The target is a DUF1330 domain-containing protein from Micromonosporaceae.

Target sequence: MTDQEPFRIVAVVEMATGHFEAGGRYEDEVLALLGRHGGQVERRLRTGDGGSEVQILAFESRAGYEAVLTDPARLSLRAALGVAAPTTRVLEVSDVP

Starting nanobody, numbered sequentially along its chain: QVQLQESGGGLVQAGGSLRLSCTTSGRTSNIIVYSWFRQAPGEEREFVGAINLKDGKIYYADSVKGRFTISRDNAKNTFYLQMNSLKTEDTAVYYCAALEIRKDGSILEQNMYWGQGTQVTVSS

Modelled complex:
Amino acid sequence: MTDQEPFRIVAVVEMATGHFEAGGRYEDEVLALLGRHGGQVERRLRTGDGGSEVQILAFESRAGYEAVLTDPARLSLRAALGVAAPTTRVLEVSDVP
Amino acid sequence: QVQLQESGGGLVQAGGSLRLSCTTSGRTSNIIVYSWFRQAPGEEREFVGAINLKDGKIYYADSVKGRFTISRDNAKNTFYLQMNSLKTEDTAVYYCAALEIRKDGSILEQNMYWGQGTQVTVSS
């Protein structure tokens, strides 16, 4: 029988030039929302200049990940930042057997 | 590649009503949220409300709950913000926005599209 595997992503976050601290605080706040959507931070890494992050995140399901993206708190935080909001590239990943 | 255009703004007396429209066009099949925001001069852009297209849930900021209603007309590619019992503090430029999630192989791309805004002015 098929086992349920977590939905796992690698997020590559680029902070906006001139706004590294604001971007970092935004990421702090957004990652705090994961728990209510069945998600957790497995690993969080930041470059020495604070300009980029690599985040390994796991969710019980894809629906949890999508619920974080549509969470009104996240939408509000992102709108308040405007041009200071980070950009994020997300890779859907699996363990290598 | 999503275009959004707001309309319906104007001058209204406190206690009055106004309905804003957001017409969407382009490649909308991957949109998962439509939302309304507003921005008063000298302030940050503030969340007003959103509809999650995946589950149909609608969310409102506490400041507008019970006074504002979001709805959609899919046939016209339009979503609406009905604003009732308007107050002077509701004066702002109102923006509609759309969140797209597109899967390209193993990559999940997020794009946020914004309209140009429509002015709402509530006079006492």

All structures and binding outcomes here are computed predictions, and none has been measured.

Problem: What is the predicted effect of the binder change I101->L on binding?

Solution: Positive. In the binder's CDR3, I101 touches only target L69, whereas leucine also reaches Y65 and E66. Binder I32 gains a contact with L69 too. Leucine branches farther from the backbone than isoleucine, which probably helps it spread along this target helix. This mutant becomes the current lead.

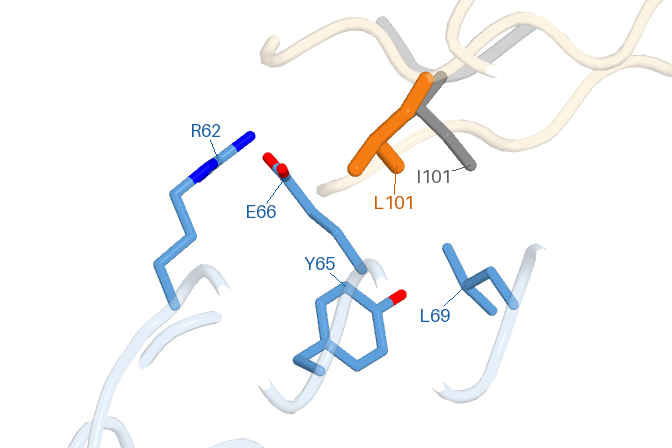
I101->L beside target R62, Y65, E66 and L69, with the old side chain gray, the new one orange and target residues blue. Each close-up shows one of several predicted models, with close polar atoms joined by dashes; the discussion ignores those that don't recur across predictions.

Problem: Sort the mutant combining Y59->W and L101->F into one of three bins: stronger binder, weaker binder or no change.

Solution: Weaker binder, by prediction. Framework position 59 rests on target P72 with either ring. F101 keeps leucine's contacts and adds target R62, but binder I32 loses target L69 and binder F47 loses target L75. The extra bulk may unsettle nearby packing, though neither change can be blamed alone. The current lead stays.

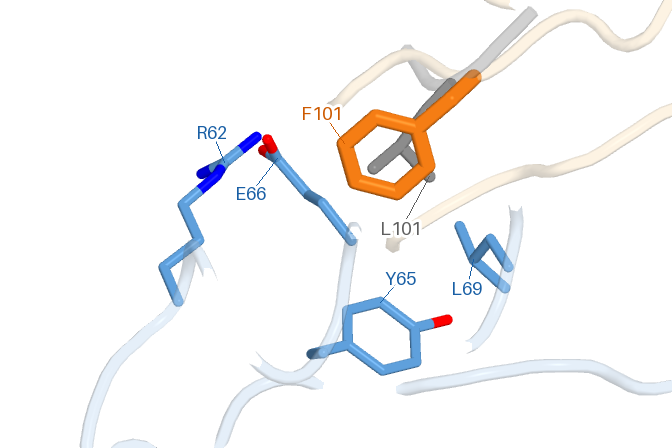
L101->F with target R62, Y65, E66 and L69.

Problem: True or false: I32->L would boost the binder's predicted affinity.

Solution: True, predicted affinity rises greatly. This CDR1 side chain keeps target T70 and trades L69 for E66, while neighboring binder V33 picks up target L75. The two side chains have the same size and similar hydrophobicity, so shape is the likely cause. This mutant, carrying L32 and L101, becomes the current lead.

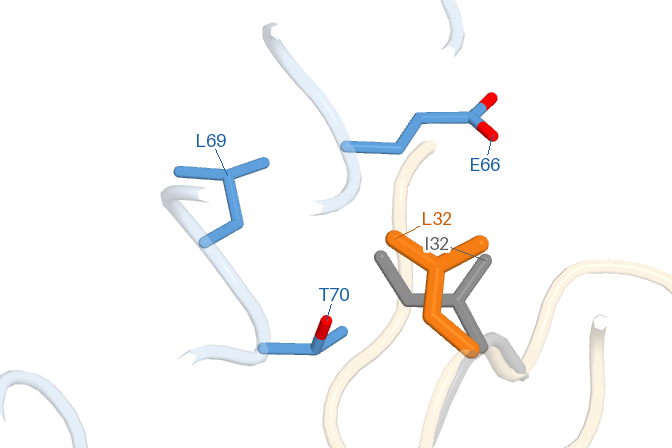
I32->L with target E66, L69 and T70.

Problem: Say plainly whether L101->I is expected to help or harm binding.

Solution: It harms predicted binding badly. Restoring isoleucine gives up target Y65 and E66, leaving only L69. Binder V33 also loses target L75, although binder I107 gains target L91. Leucine's broader reach along the helix seems to matter with L32 present too, and the current lead keeps it.

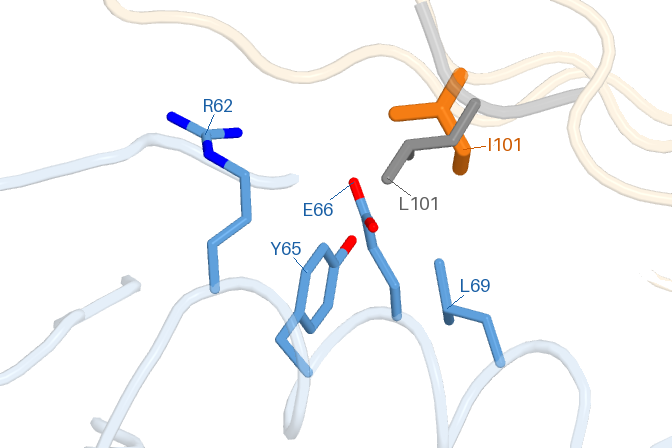
L101->I with target R62, Y65, E66 and L69.

Problem: How should the mutant with N52->R and L108->N rank against the current lead?

Solution: Below it in predicted binding. In CDR2, N52 hydrogen-bonds to target T70, which arginine only grazes. In CDR3, N108 keeps the backbone bond and packing with target V90 and adds a hydrogen bond to E92, but loses leucine's contacts with target F7 and Y65. Either the missing T70 bond or the lost hydrophobic cover could be responsible. Neither change is kept.

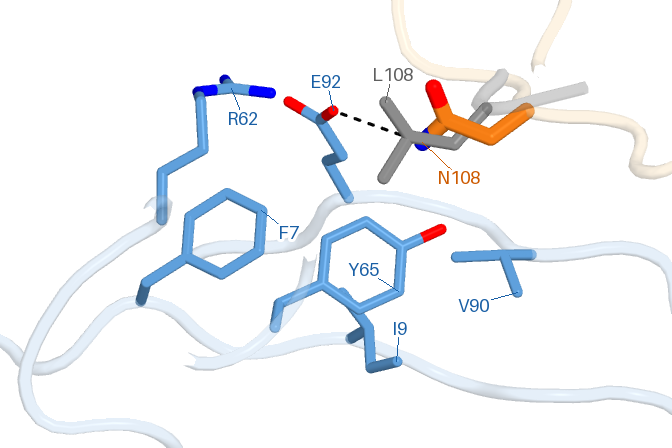
L108->N with target F7, I9, R62, Y65, V90 and E92.

Problem: What is the predicted effect of making Y59->L and L101->D together?

Solution: Strongly negative. Binder L59 still touches target P72. D101 retains target L69 and forms a salt bridge with R62, but leaves Y65 and brings a negative charge close to E66. Binder F47 also loses target L75 and S76, among other shifts. A carboxylate plausibly suits this partly hydrophobic, partly acidic spot poorly, though losing the tyrosine may contribute. The current lead stands.

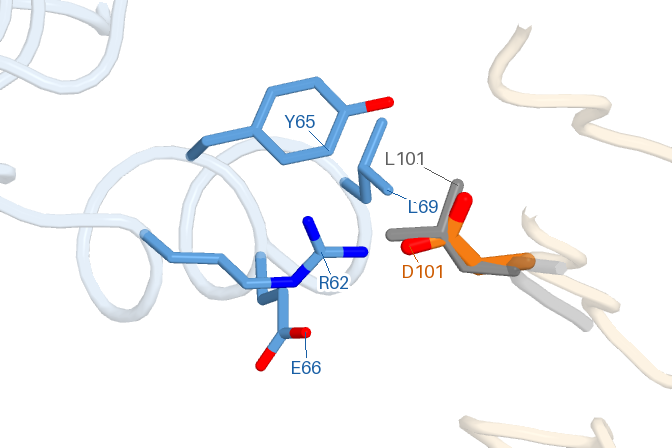
L101->D with target R62, Y65, E66 and L69.

Problem: Does S106->N belong under stronger binder, weaker binder or no change?

Solution: Essentially no change in predicted binding. This CDR3 residue forms a backbone-to-backbone hydrogen bond with target E92, which asparagine makes just as serine does. The current lead keeps S106.

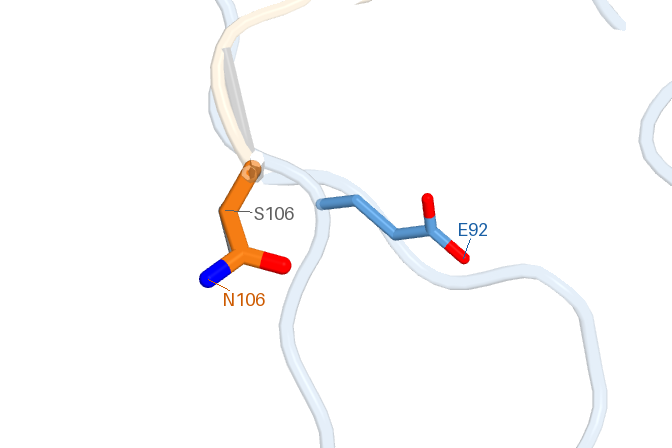
S106->N with target E92.

Problem: True or false: V33->A together with I107->E would raise predicted affinity.

Solution: True, it goes up. In CDR3, I107 only brushes target R89, V90 and L91, whereas glutamate lies against R89 and L91 and forms a salt bridge with R89. In CDR1, the smaller A33 keeps target T70 but loses L75. Binder L32 gains target L69, and binder L99 gains target T70. The charge pair, a closer fit on the helix, or both could explain the gain. Both changes enter the current lead.

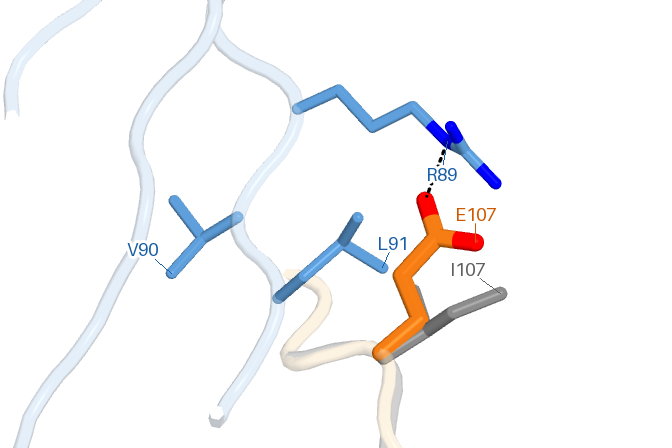
I107->E with target R89, V90 and L91.

Problem: Is L32->H expected to help or harm binding?

Solution: It does great harm to predicted binding. Leucine now spans target E66, L69 and T70, while histidine touches only E66. Binder L101 also loses target Y65. A flat, polar ring appears to be a poor substitute for leucine's nonpolar branches. The current lead is unchanged.

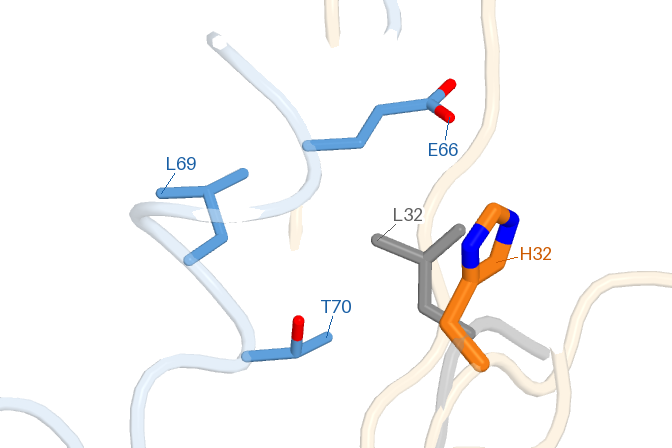
L32->H with target E66, L69 and T70.

Problem: Where should the L32->R mutant rank relative to the current lead?

Solution: Far below it, as modelled. Arginine forms a salt bridge with target E66 but gives up leucine's packing on E66, L69 and T70. Binder K54 already pairs with E66, so a second positive charge may offer little in return. L32 stays.

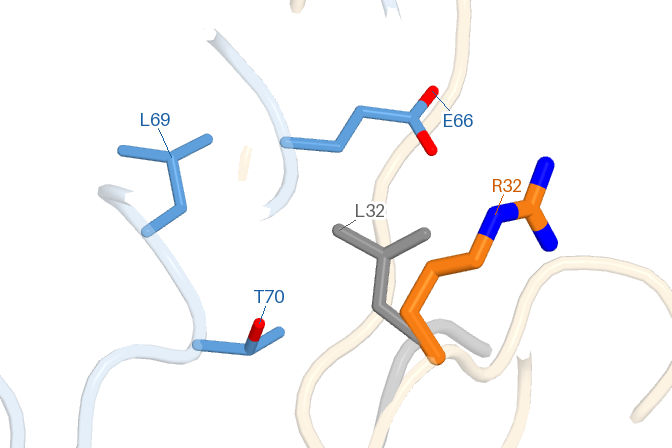
L32->R with target E66, L69 and T70.

Problem: What effect is L32->F predicted to have on binding?

Solution: A large negative one. Phenylalanine touches target E66, L69 and T70 just as leucine does, and the only contact lost is between binder L99 and target L69. The rigid ring may fit awkwardly, but the contacts do not explain so large a drop. The current lead holds.

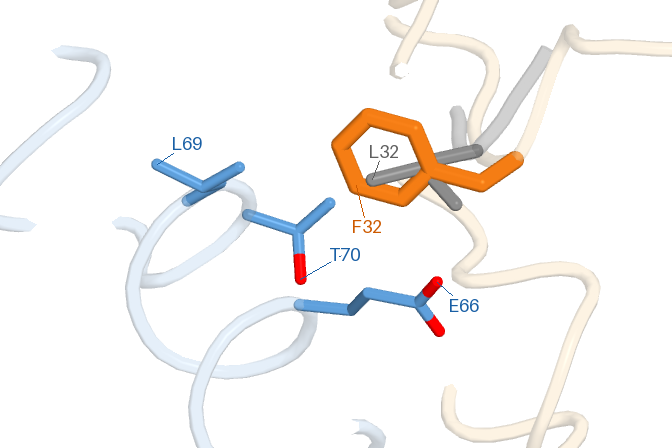
L32->F with target E66, L69 and T70.

Problem: Which bin fits L32->W: stronger binder, weaker binder or no change?

Solution: A much weaker binder is predicted. Tryptophan keeps only target E66 of leucine's partners. Binder K54 loses its salt bridge to E66, and binder L99 and Q110 lose their packing on target T70 and L69, respectively. These scattered losses suggest that the bulky ring displaces its neighbors. The change is dropped.

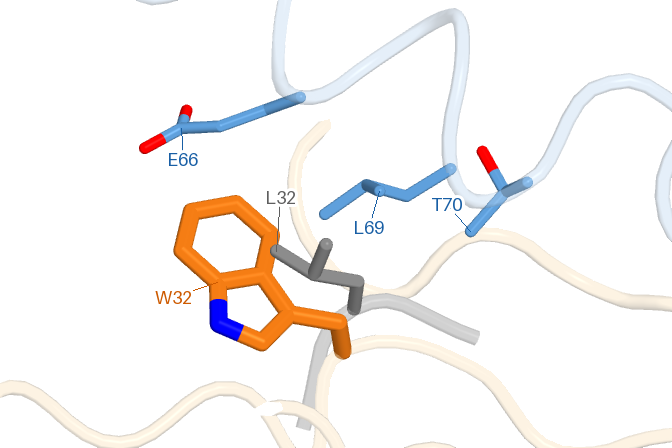
L32->W with target E66, L69 and T70.

Problem: True or false: S106->G would boost predicted affinity.

Solution: False; it stays about level. The backbone hydrogen bond to target E92 survives without any side chain. Together with the asparagine mutant, this suggests that binder position 106 contributes mainly through its backbone. The current lead retains serine.

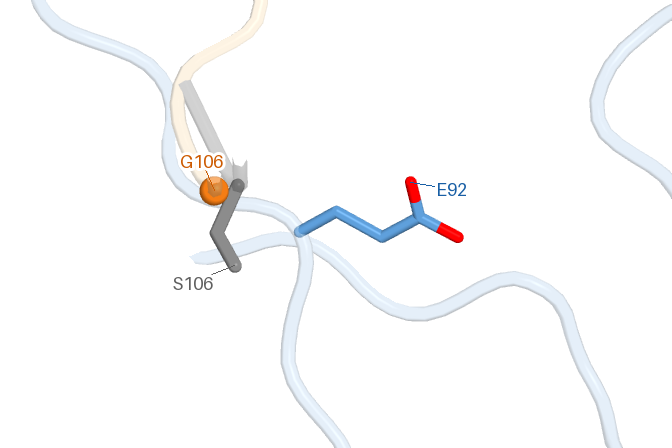
S106->G with target E92.

Problem: Put plainly, should L101->R help or harm binding?

Solution: It harms computed binding severely. Arginine keeps target L69 and forms a salt bridge with E66, but leaves Y65. Elsewhere, binder L32 loses target E66, binder L99 loses target T70, and binder K103 loses its salt bridge to target E92, though binder W114 gains target A79. As at position 32, pairing with E66 seems a poor trade for leucine's fit. L101 stays.

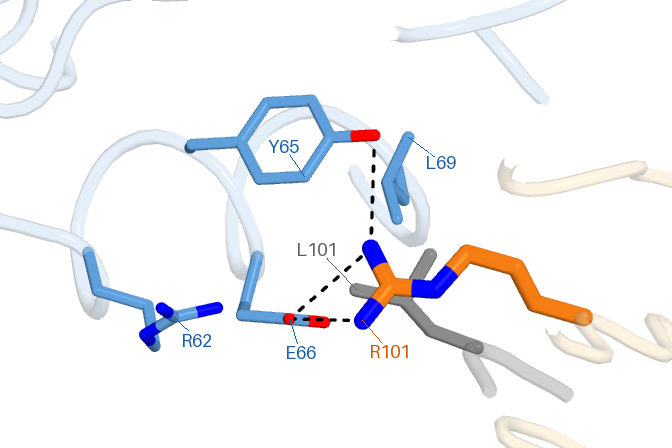
L101->R with target R62, Y65, E66 and L69.

Problem: How should the M112->E mutant rank against the current lead?

Solution: Roughly level with it in predicted binding. In CDR3, M112 hardly reaches target L75, while glutamate forms a salt bridge with target R78. At the edge of an interface, such a pair may only repay the cost of displacing water from the charges. The current lead keeps M112.

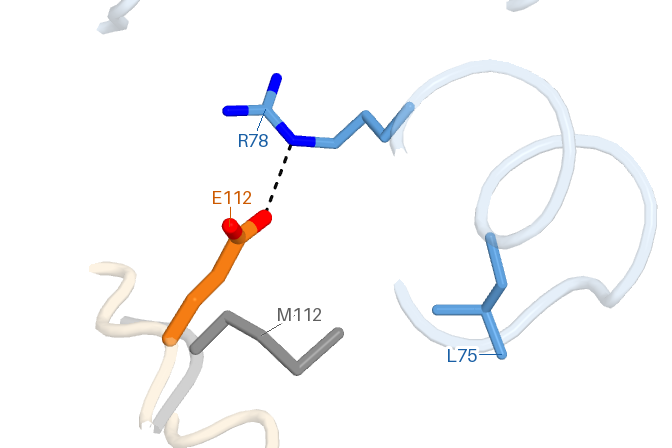
M112->E with target L75 and R78.

Problem: What is the predicted effect of L32->K on binding?

Solution: Sharply negative. Lysine lies against target E66 and forms a salt bridge with it, but loses L69 and T70. Binder K54 meanwhile loses its own bridge to E66, so the mutant apparently sacrifices packing merely to swap one charge pair for another. The current lead stays.

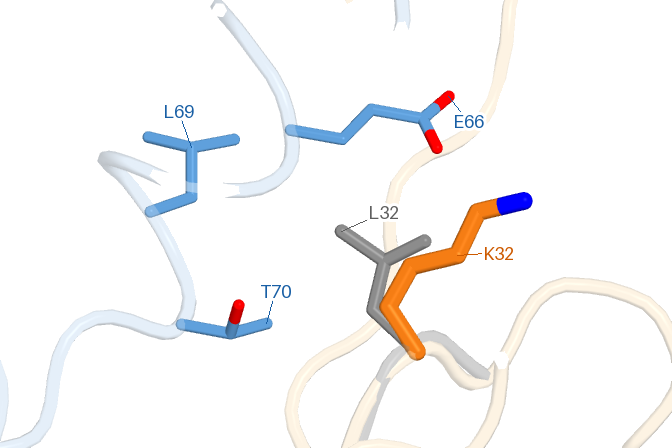
L32->K with target E66, L69 and T70.

The best design overall carries I32->L, V33->A, I101->L and I107->E. It ranks far above the start in predicted binding, and its interface is modelled with confidence.

Final sequence: QVQLQESGGGLVQAGGSLRLSCTTSGRTSNILAYSWFRQAPGEEREFVGAINLKDGKIYYADSVKGRFTISRDNAKNTFYLQMNSLKTEDTAVYYCAALELRKDGSELEQNMYWGQGTQVTVSS

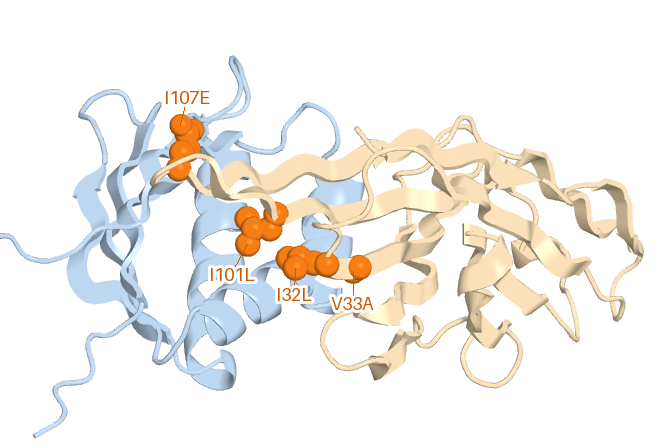
The whole final complex, with the target pale blue, the binder pale orange and the side chains that differ from the start as orange spheres.

Against this target, the predictions most clearly favor leucine at binder positions 32 and 101, covering the helical patch of target Y65, E66, L69 and T70. Shape appears to matter as well as hydrophobicity, since even isoleucine does worse at both. The predictions argue against rings at 32, and against positive charges at either position, even when they pair with target E66.

Along the target strand, the favored design bonds through the backbone of binder 106 and 108 to target E92 and V90. Position 106 accepts serine, asparagine or glycine. Hydrophobic L108 and hydrogen-bonding N52 in the binder look worth keeping, and an acidic 107 facing target R89 is favored alongside a small 33, though each pair is assessed only jointly. Binder F37, F47 and Y59 supply aromatic cover for the target helix from P72 to A79, with their separate contributions untested.

An added salt bridge alone is no assurance of improvement, as the neutral result at binder 112 shows. The predictions favor close-fitting nonpolar side chains on the helical patch, with complementary charges added only where that packing is preserved.